FK506-binding protein 1B from Penicillium poses a problem of mixed chemistry. Its site combines aromatic and aliphatic side chains with loops that expose backbone groups and charges, so a binder must cover the nonpolar surface while compensating any polar group it removes from water.

Target sequence: MGVERKIITRGTGASPASGDKVSIHYTGWIHDPKKANKGFQGKQFDSSRSPGRGPLNVQIGVGQVIKGWDEGVLQMSVGEKSNLTITPDYAYGDKAAGKIPAGSTLIFEVELLKIN

Starting nanobody: QVQLVESGGGLVQAGDSLRLSCAASGRTLSIAAMAWFRQAPGKEREFVAAIRWILGITYYADSVRGRFTISKDNAKNTVNLRMNSLKSEDTAIYYCAAAVKIFGSDIDDAEKYDYWGQGTQVTVSS

Backbone model:
Amino acid sequence: MGVERKIITRGTGASPASGDKVSIHYTGWIHDPKKANKGFQGKQFDSSRSPGRGPLNVQIGVGQVIKGWDEGVLQMSVGEKSNLTITPDYAYGDKAAGKIPAGSTLIFEVELLKIN
Amino acid sequence: QVQLVESGGGLVQAGDSLRLSCAASGRTLSIAAMAWFRQAPGKEREFVAAIRWILGITYYADSVRGRFTISKDNAKNTVNLRMNSLKSEDTAIYYCAAAVKIFGSDIDDAEKYDYWGQGTQVTVSS
Repeated sequence: MGVERKIITRGTGASPASGDKVSIHYTGWIHDPKKANKGFQGKQFDSSRSPGRGPLNVQIGVGQVIKGWDEGVLQMSVGEKSNLTITPDYAYGDKAAGKIPAGSTLIFEVELLKIN
Repeated sequence: QVQLVESGGGLVQAGDSLRLSCAASGRTLSIAAMAWFRQAPGKEREFVAAIRWILGITYYADSVRGRFTISKDNAKNTVNLRMNSLKSEDTAIYYCAAAVKIFGSDIDDAEKYDYWGQGTQVTVSS
């Protein structure tokens, strides 16, 4: 269960393997069940697209990021943009984390830009 | 291999502020999270705060929420803990820790952290 992927834009390139370094853009929201007409996007808590920011470079599949990203991004292909709905056990857990309330399900819009 | 060195401890009065720093060196690109734990004499080590390295998402123990702030400096590979409104109950040795892989549900579990500093003493007099 943990992470559910819904493709927004299909990719045309390769998919990363565990251990690959990837470049991504992301935006994260608290899942809000009352906002079905907006893809359940509640309060935004972070984005790599904010002014002064750029793509995030990470090693995927190795626990450097949350489990929902490790599993979700490994399924993506270069050029793909997808929504990842991530349960708290695959995200930040049952404790409050920054602006993320304890036990939150999250929506991430993730774009896989390249495999480095 | 990651080496952690804490600094900034000392003796202060209740109500004062302190800033602890933890400098990380070695293979820091493999770090998923860094944290502060503390241990008072005769007590078990307890979680204070953590920060996930890549996205900067922070966690706090309830006893310090609103008073302590964890932050990171990517350029210096440093994690800082600013401690405001210190109380005598905050007296402890403060340890910096780093984990190569850690899940959110385990963020406060000392056994899930791979590297530890030697600690810095914070003493808060009433």

Numbering runs sequentially along each chain, without an antibody scheme. All structures and effects described here were computed, and none was confirmed by experiment.

Initially, the nanobody's CDR1 met target Gln64, CDR2 covered the hydrophobic surface around target Leu56, Trp69 and Tyr92, and CDR3 reached target Gly63, Lys67 and Lys95. Each mutant was built from and compared with the working design, the best sequence up to that point.

## Mutant 1

L29I/L55S was predicted to be strongly deleterious. Binder Leu29 had hydrogen-bonded through its backbone to target Gln64, while Leu55 in CDR2 lay against target Tyr26, Leu56 and Trp69. The mutant could not be placed reliably. Small, polar serine probably suited that hydrophobic pocket poorly, although its effect was not isolated.

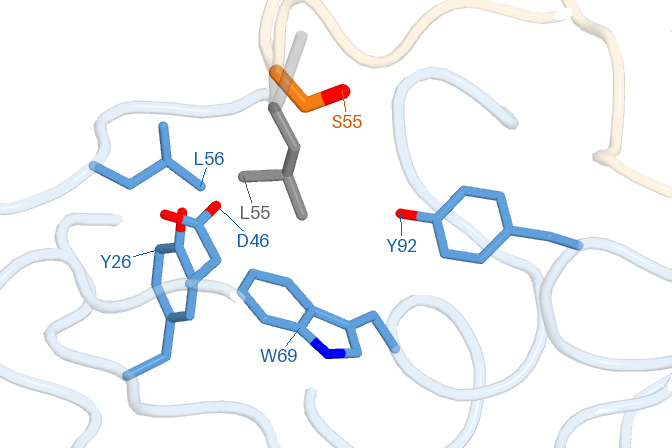
L55S is shown near target Tyr26, Leu56 and Trp69, with the old side chain gray, the new one orange and target residues blue. These views use one predicted model apiece and draw its polar contacts as dashes; the description keeps to bonds found in a majority of the models.

## Mutant 2

I57P/K101R was predicted to weaken binding greatly. Binder Pro57 kept isoleucine's contacts with target Tyr92 and Ala97, and Arg101 in CDR3 touched target Val62 as well as Gly63. However, binder Tyr59 lost its hydrogen bond to the target Tyr92 backbone, perhaps because proline distorted CDR2.

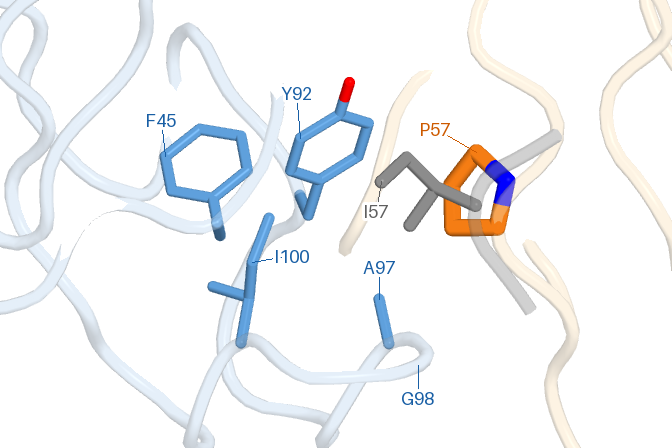
I57P is shown with target Tyr92, Ala97 and Gly98.

## Mutant 3

The prediction for R52N/V100F was very harmful. Binder Arg52 had rested against target Tyr92, whereas Val100 in CDR3 only grazed target Gly63. No dependable model of the complex emerged, leaving both lost reach and added bulk as possible causes.

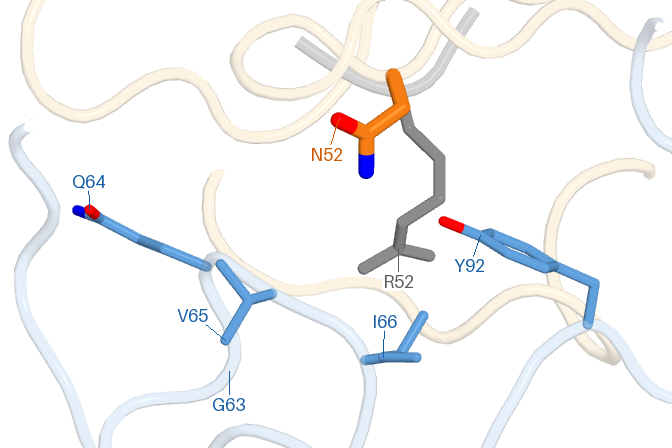
R52N appears beside target Gln64 and Tyr92.

## Mutant 4

R52S/I57V was predicted to be highly deleterious. Both substitutions shortened CDR2 side chains that had touched target Tyr92, with binder Ile57 also meeting target Ala97. Poorer coverage of the aromatic ring is plausible, but the mutant's placement was too uncertain to show it.

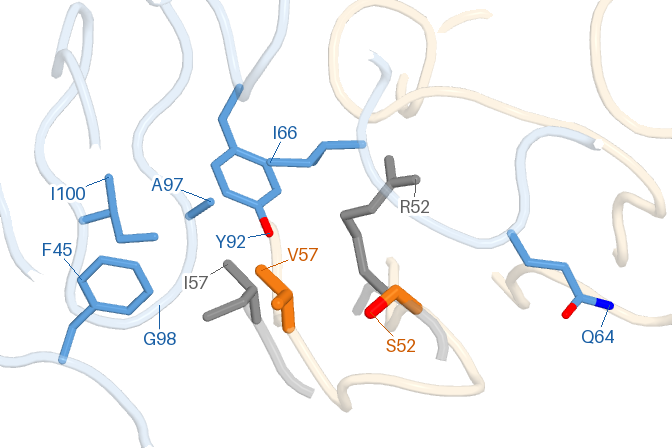
R52S/I57V is drawn with target Gln64, Tyr92 and Ala97.

## Mutant 5

With Y59D/D108H, binding was predicted to weaken sharply. Binder Tyr59 had hydrogen-bonded to target Tyr92 and contacted Lys95 and Ala97 in the same loop, while binder Asp108 formed a salt bridge with that lysine. No reliable arrangement was found, possibly because the ring and the well-placed charge were removed together.

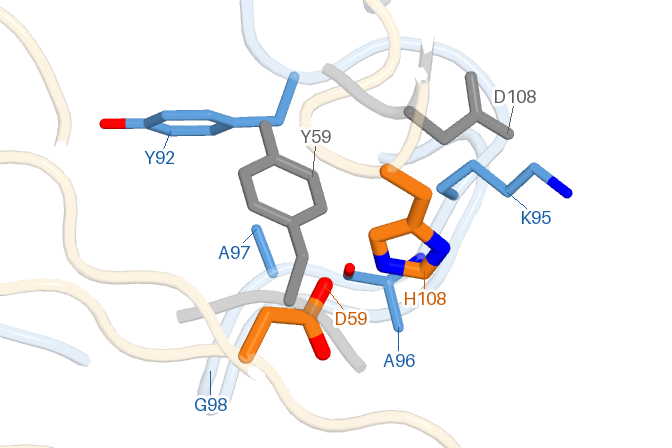
Y59D/D108H is shown against target Tyr92, Lys95 and Ala97.

## Mutant 6

L29F/G104V was predicted to be very harmful. Binder Phe29 preserved the backbone bond to target Gln64. In CDR3, Val104 pressed on target Tyr92, which glycine had only brushed, and binder Phe103 lost contact with target Lys67. The branched side chain may have displaced the loop.

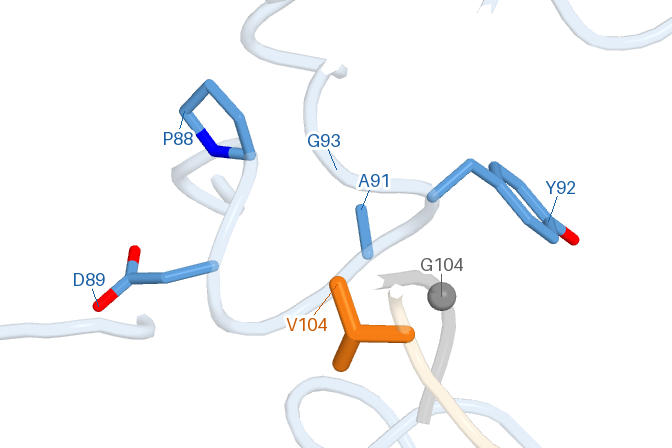
G104V appears near target Ala91, Tyr92 and Gly93.

## Mutant 7

A deleterious effect was predicted for I31G/R52L. Binder Leu52 still met target Tyr92, but binder Tyr59 no longer lay against it. In CDR1, positions 29, 31 and 32 all lost their contact with target Gln64, suggesting that glycine loosened this loop.

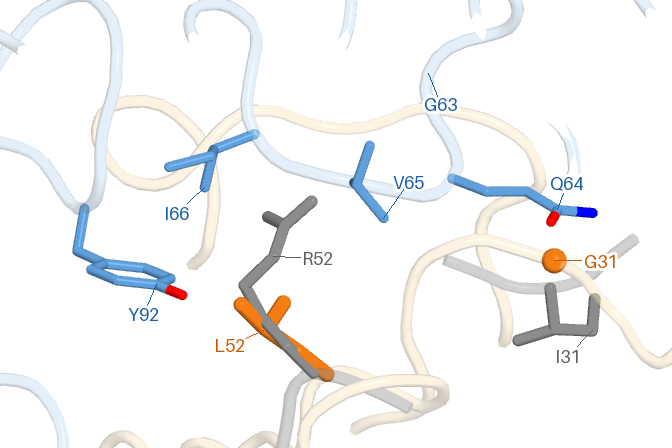
I31G/R52L is drawn with target Gln64 and Tyr92.

## Mutant 8

L29D/F103Y was predicted to be beneficial, and it became the working design. Binder Asp29 retained the backbone bond to target Gln64. Where binder Phe103 had contacted only target Lys67, tyrosine also met target Gly63 and Ile66 and hydrogen-bonded to Asp70.

Elsewhere, binder Arg52 and Ile102 gained hydrogen bonds to the target backbone at Gln64 and Gly63, respectively, and binder Lys101 reached target Val62. The added hydroxyl, a natural partner for a carboxylate, may have anchored CDR3, though either substitution could have contributed.

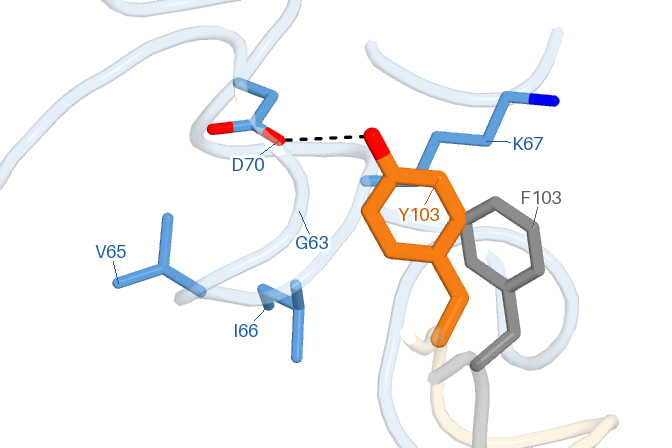
F103Y is shown with target Gly63, Ile66, Lys67 and Asp70.

## Mutant 9

I54K/T58G was predicted to weaken binding. In CDR2, Lys54 exchanged isoleucine's contact with target Leu56 for contacts with target Val58 and Gln64 and a hydrogen bond to the Asn57 backbone. Binder Gly58 kept the main-chain bond to target Gly98, but binder Tyr59 lost its bond to target Tyr92. A charged side chain was probably a poor trade on this nonpolar patch.

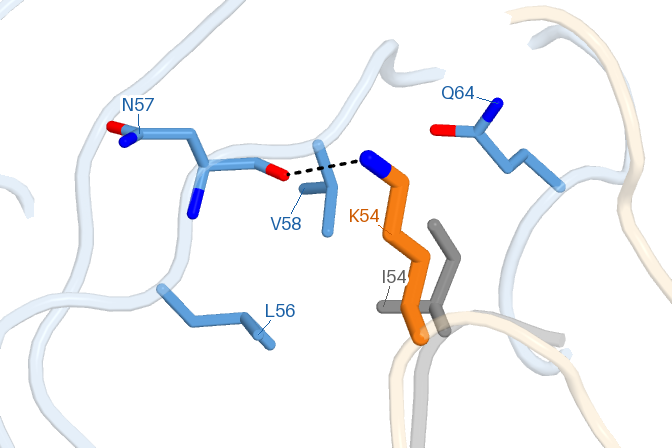
I54K appears beside target Leu56, Asn57, Val58 and Gln64.

## Mutant 10

The pair R52Y/Y59F was predicted to be harmful. Binder Tyr52 hydrogen-bonded to the target backbone at Val65 and Ile66 instead of Gln64. Binder Phe59, lacking a hydroxyl, lost the bond to target Tyr92, and binder Leu55 left target Leu56. New CDR3 contacts with target Lys95 apparently did not compensate.

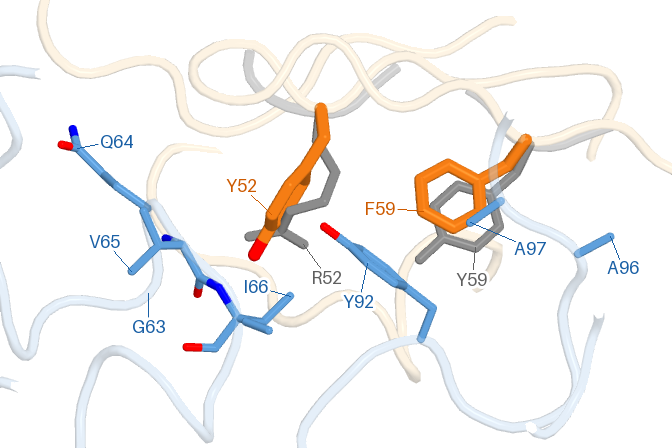
R52Y/Y59F is drawn with target Val65, Ile66, Tyr92 and Ala97.

## Mutant 11

I31F/I54G was predicted to be strongly deleterious. Binder Phe31, like isoleucine, only skimmed target Gln64, while binder Gly54 had no side chain to lay against target Leu56. Despite some new CDR2 contacts, the backbone bonds from binder Asp29 and Ile102 disappeared. Removing bulk at position 54 may have shifted the whole interface.

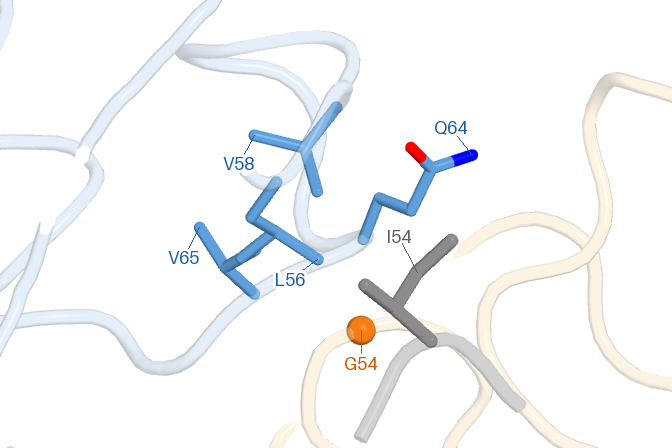
I54G is shown near target Leu56, Val58, Gln64 and Val65.

## Mutant 12

For I102Q/G104K, binding was predicted to weaken. Binder Gln102 kept the main-chain bond to target Gly63, and binder Lys104 reached target Asp89, which glycine had not. Yet binder Arg52 lost its bond to target Gln64 and binder Leu55 left target Leu56, so accommodating lysine may have carried a cost elsewhere.

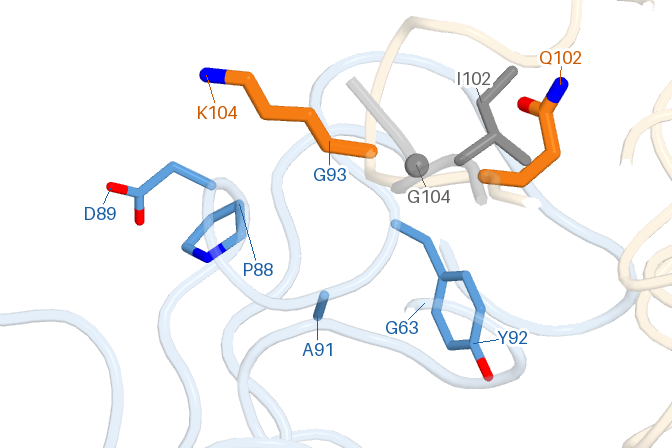
I102Q/G104K appears with target Gly63, Asp89 and Tyr92.

## Mutant 13

D29E/I102D was predicted to be very harmful. Both positions kept their backbone bonds, and binder Asp102 added contact with target Val65. Binder Arg52 and Tyr59, however, lost their hydrogen bonds to the target. Holding a carboxylate against nonpolar valine was plausibly unfavorable.

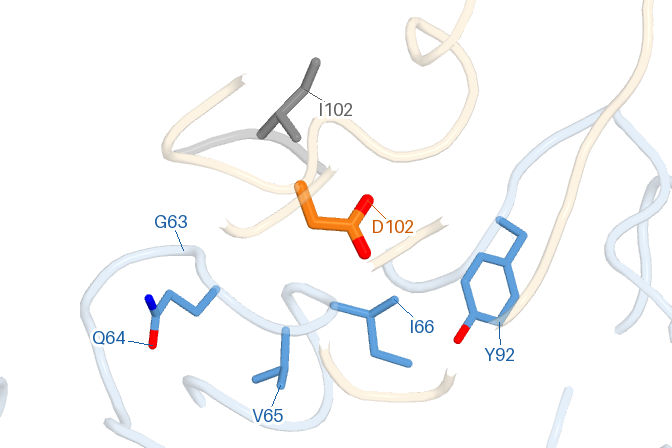
I102D is drawn beside target Gly63, Gln64 and Val65.

## Mutant 14

I31L/S105D was predicted to strengthen binding, and both substitutions joined the working design. Binder Leu31 made a backbone hydrogen bond to target Gln64, which isoleucine had merely grazed, and binder Asp29 gained a salt bridge with target Lys21.

In CDR3, Ser105 had scarcely reached target Gly93. Aspartate rested against it, hydrogen-bonded to the target Asp94 backbone, and engaged target Lys95 through a backbone hydrogen bond and a salt bridge. These gains presumably outweighed repulsion from the nearby Asp94 carboxylate, although the two substitutions were not tested separately.

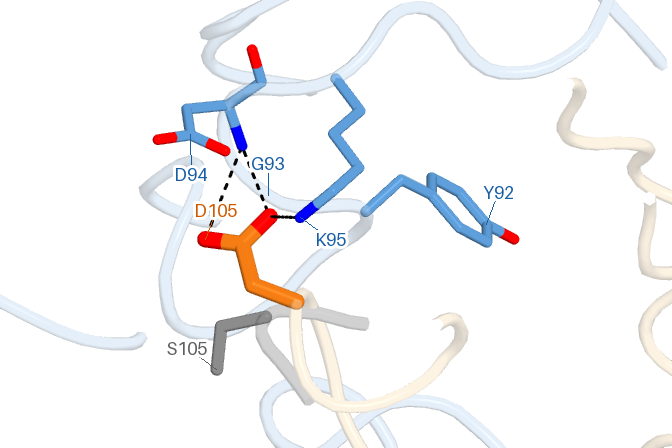
S105D is shown with target Gly93, Asp94 and Lys95.

## Mutant 15

I54K/D105L was predicted to be deleterious. Binder Lys54 again bonded to the target Asn57 backbone, giving up target Leu56 and Val65. Binder Leu105 touched target Asp89 and Gly93 but lost aspartate's polar bonds to target Asp94 and Lys95. Each side chain seemed mismatched, one too polar and the other too hydrophobic.

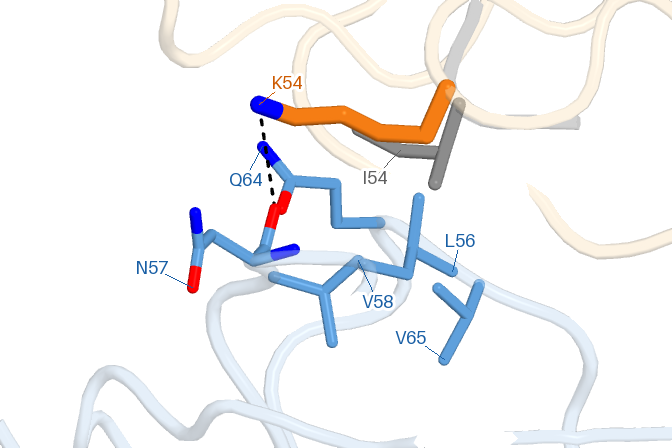
I54K appears among target Leu56, Asn57, Val58 and Gln64.

## Mutant 16

L31I/Y103I was predicted to weaken binding severely. Restoring binder Ile31 removed that position's backbone bond to target Gln64, and the salt bridge to target Lys21 also vanished. Binder Ile103 made no persistent contact where tyrosine had spanned target Gly63, Ile66, Lys67 and Asp70, probably because it lacked the reach and the hydroxyl.

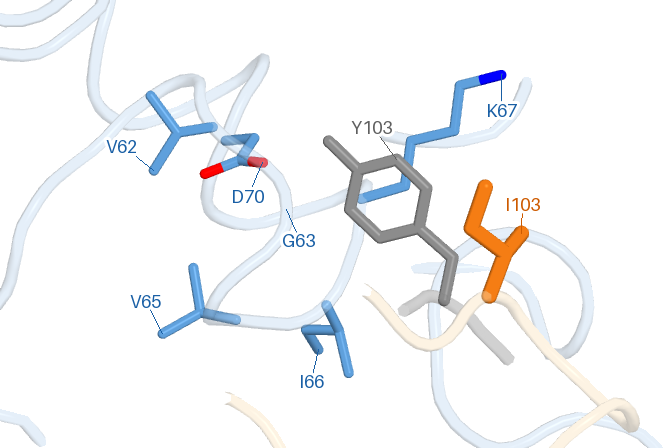
Y103I is drawn with target Gly63, Ile66, Lys67 and Asp70.

## Mutant 17

A strongly harmful effect was predicted for I54P/G104D. Binder Ile54 had covered target Leu56, Val58, Gln64 and Val65, while binder Gly104 lay lightly against target Ala91 and Tyr92. The complex could not be modelled with confidence, so strain from proline and crowding by aspartate remained conjectures.

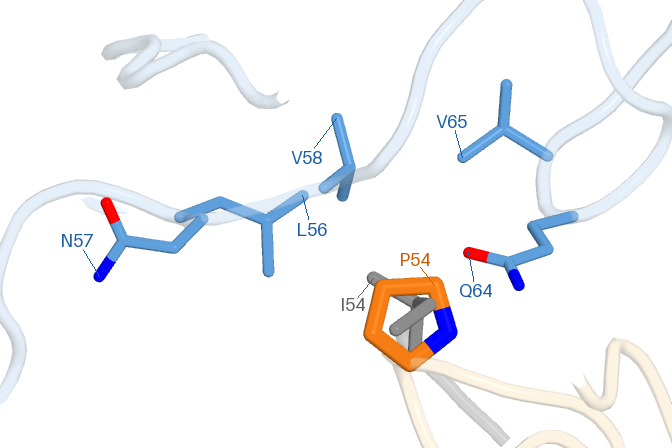
I54P is shown near target Leu56, Val58, Gln64 and Val65.

## What the target asks of a binder

The best design was mutant 14, carrying L29D/I31L/F103Y/S105D. Its interface was modelled with confidence, and it was predicted to bind far better than the starting nanobody.

Final sequence: QVQLVESGGGLVQAGDSLRLSCAASGRTDSLAAMAWFRQAPGKEREFVAAIRWILGITYYADSVRGRFTISKDNAKNTVNLRMNSLKSEDTAIYYCAAAVKIYGDDIDDAEKYDYWGQGTQVTVSS

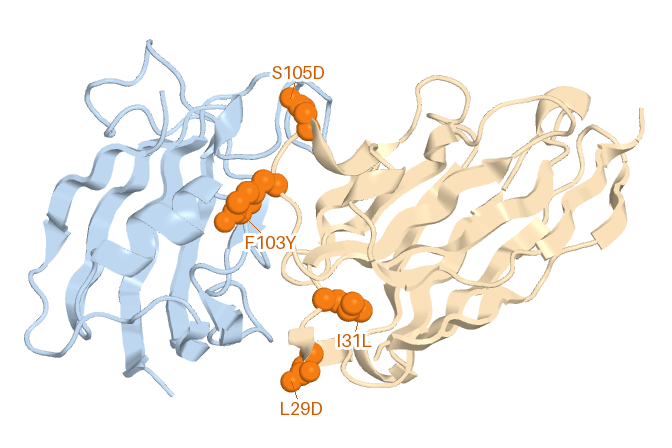
The final complex has the target in pale blue and the binder in pale orange, with side chains that differ from the start as orange spheres.

Because substitutions came in pairs, preferences at single positions are inferences. In CDR2, the predictions favor aliphatic Ile54 and Leu55 over the target's hydrophobic Leu56, Val65 and Trp69. They also favor binder Arg52, Ile57 and Tyr59 around target Tyr92, with arginine and tyrosine supplying hydrogen bonds to the target backbone.

Around this core, they favor matched polar groups: binder Tyr103 for target Asp70, binder Asp105 and Asp108 for target Lys95, and binder Asp29 for target Lys21, with the backbone of binder Leu31 meeting target Gln64. Within the binder, they disfavor shortened side chains or proline in CDR2, charge at positions 54 and 102, and replacement of Gly104 with bulkier residues.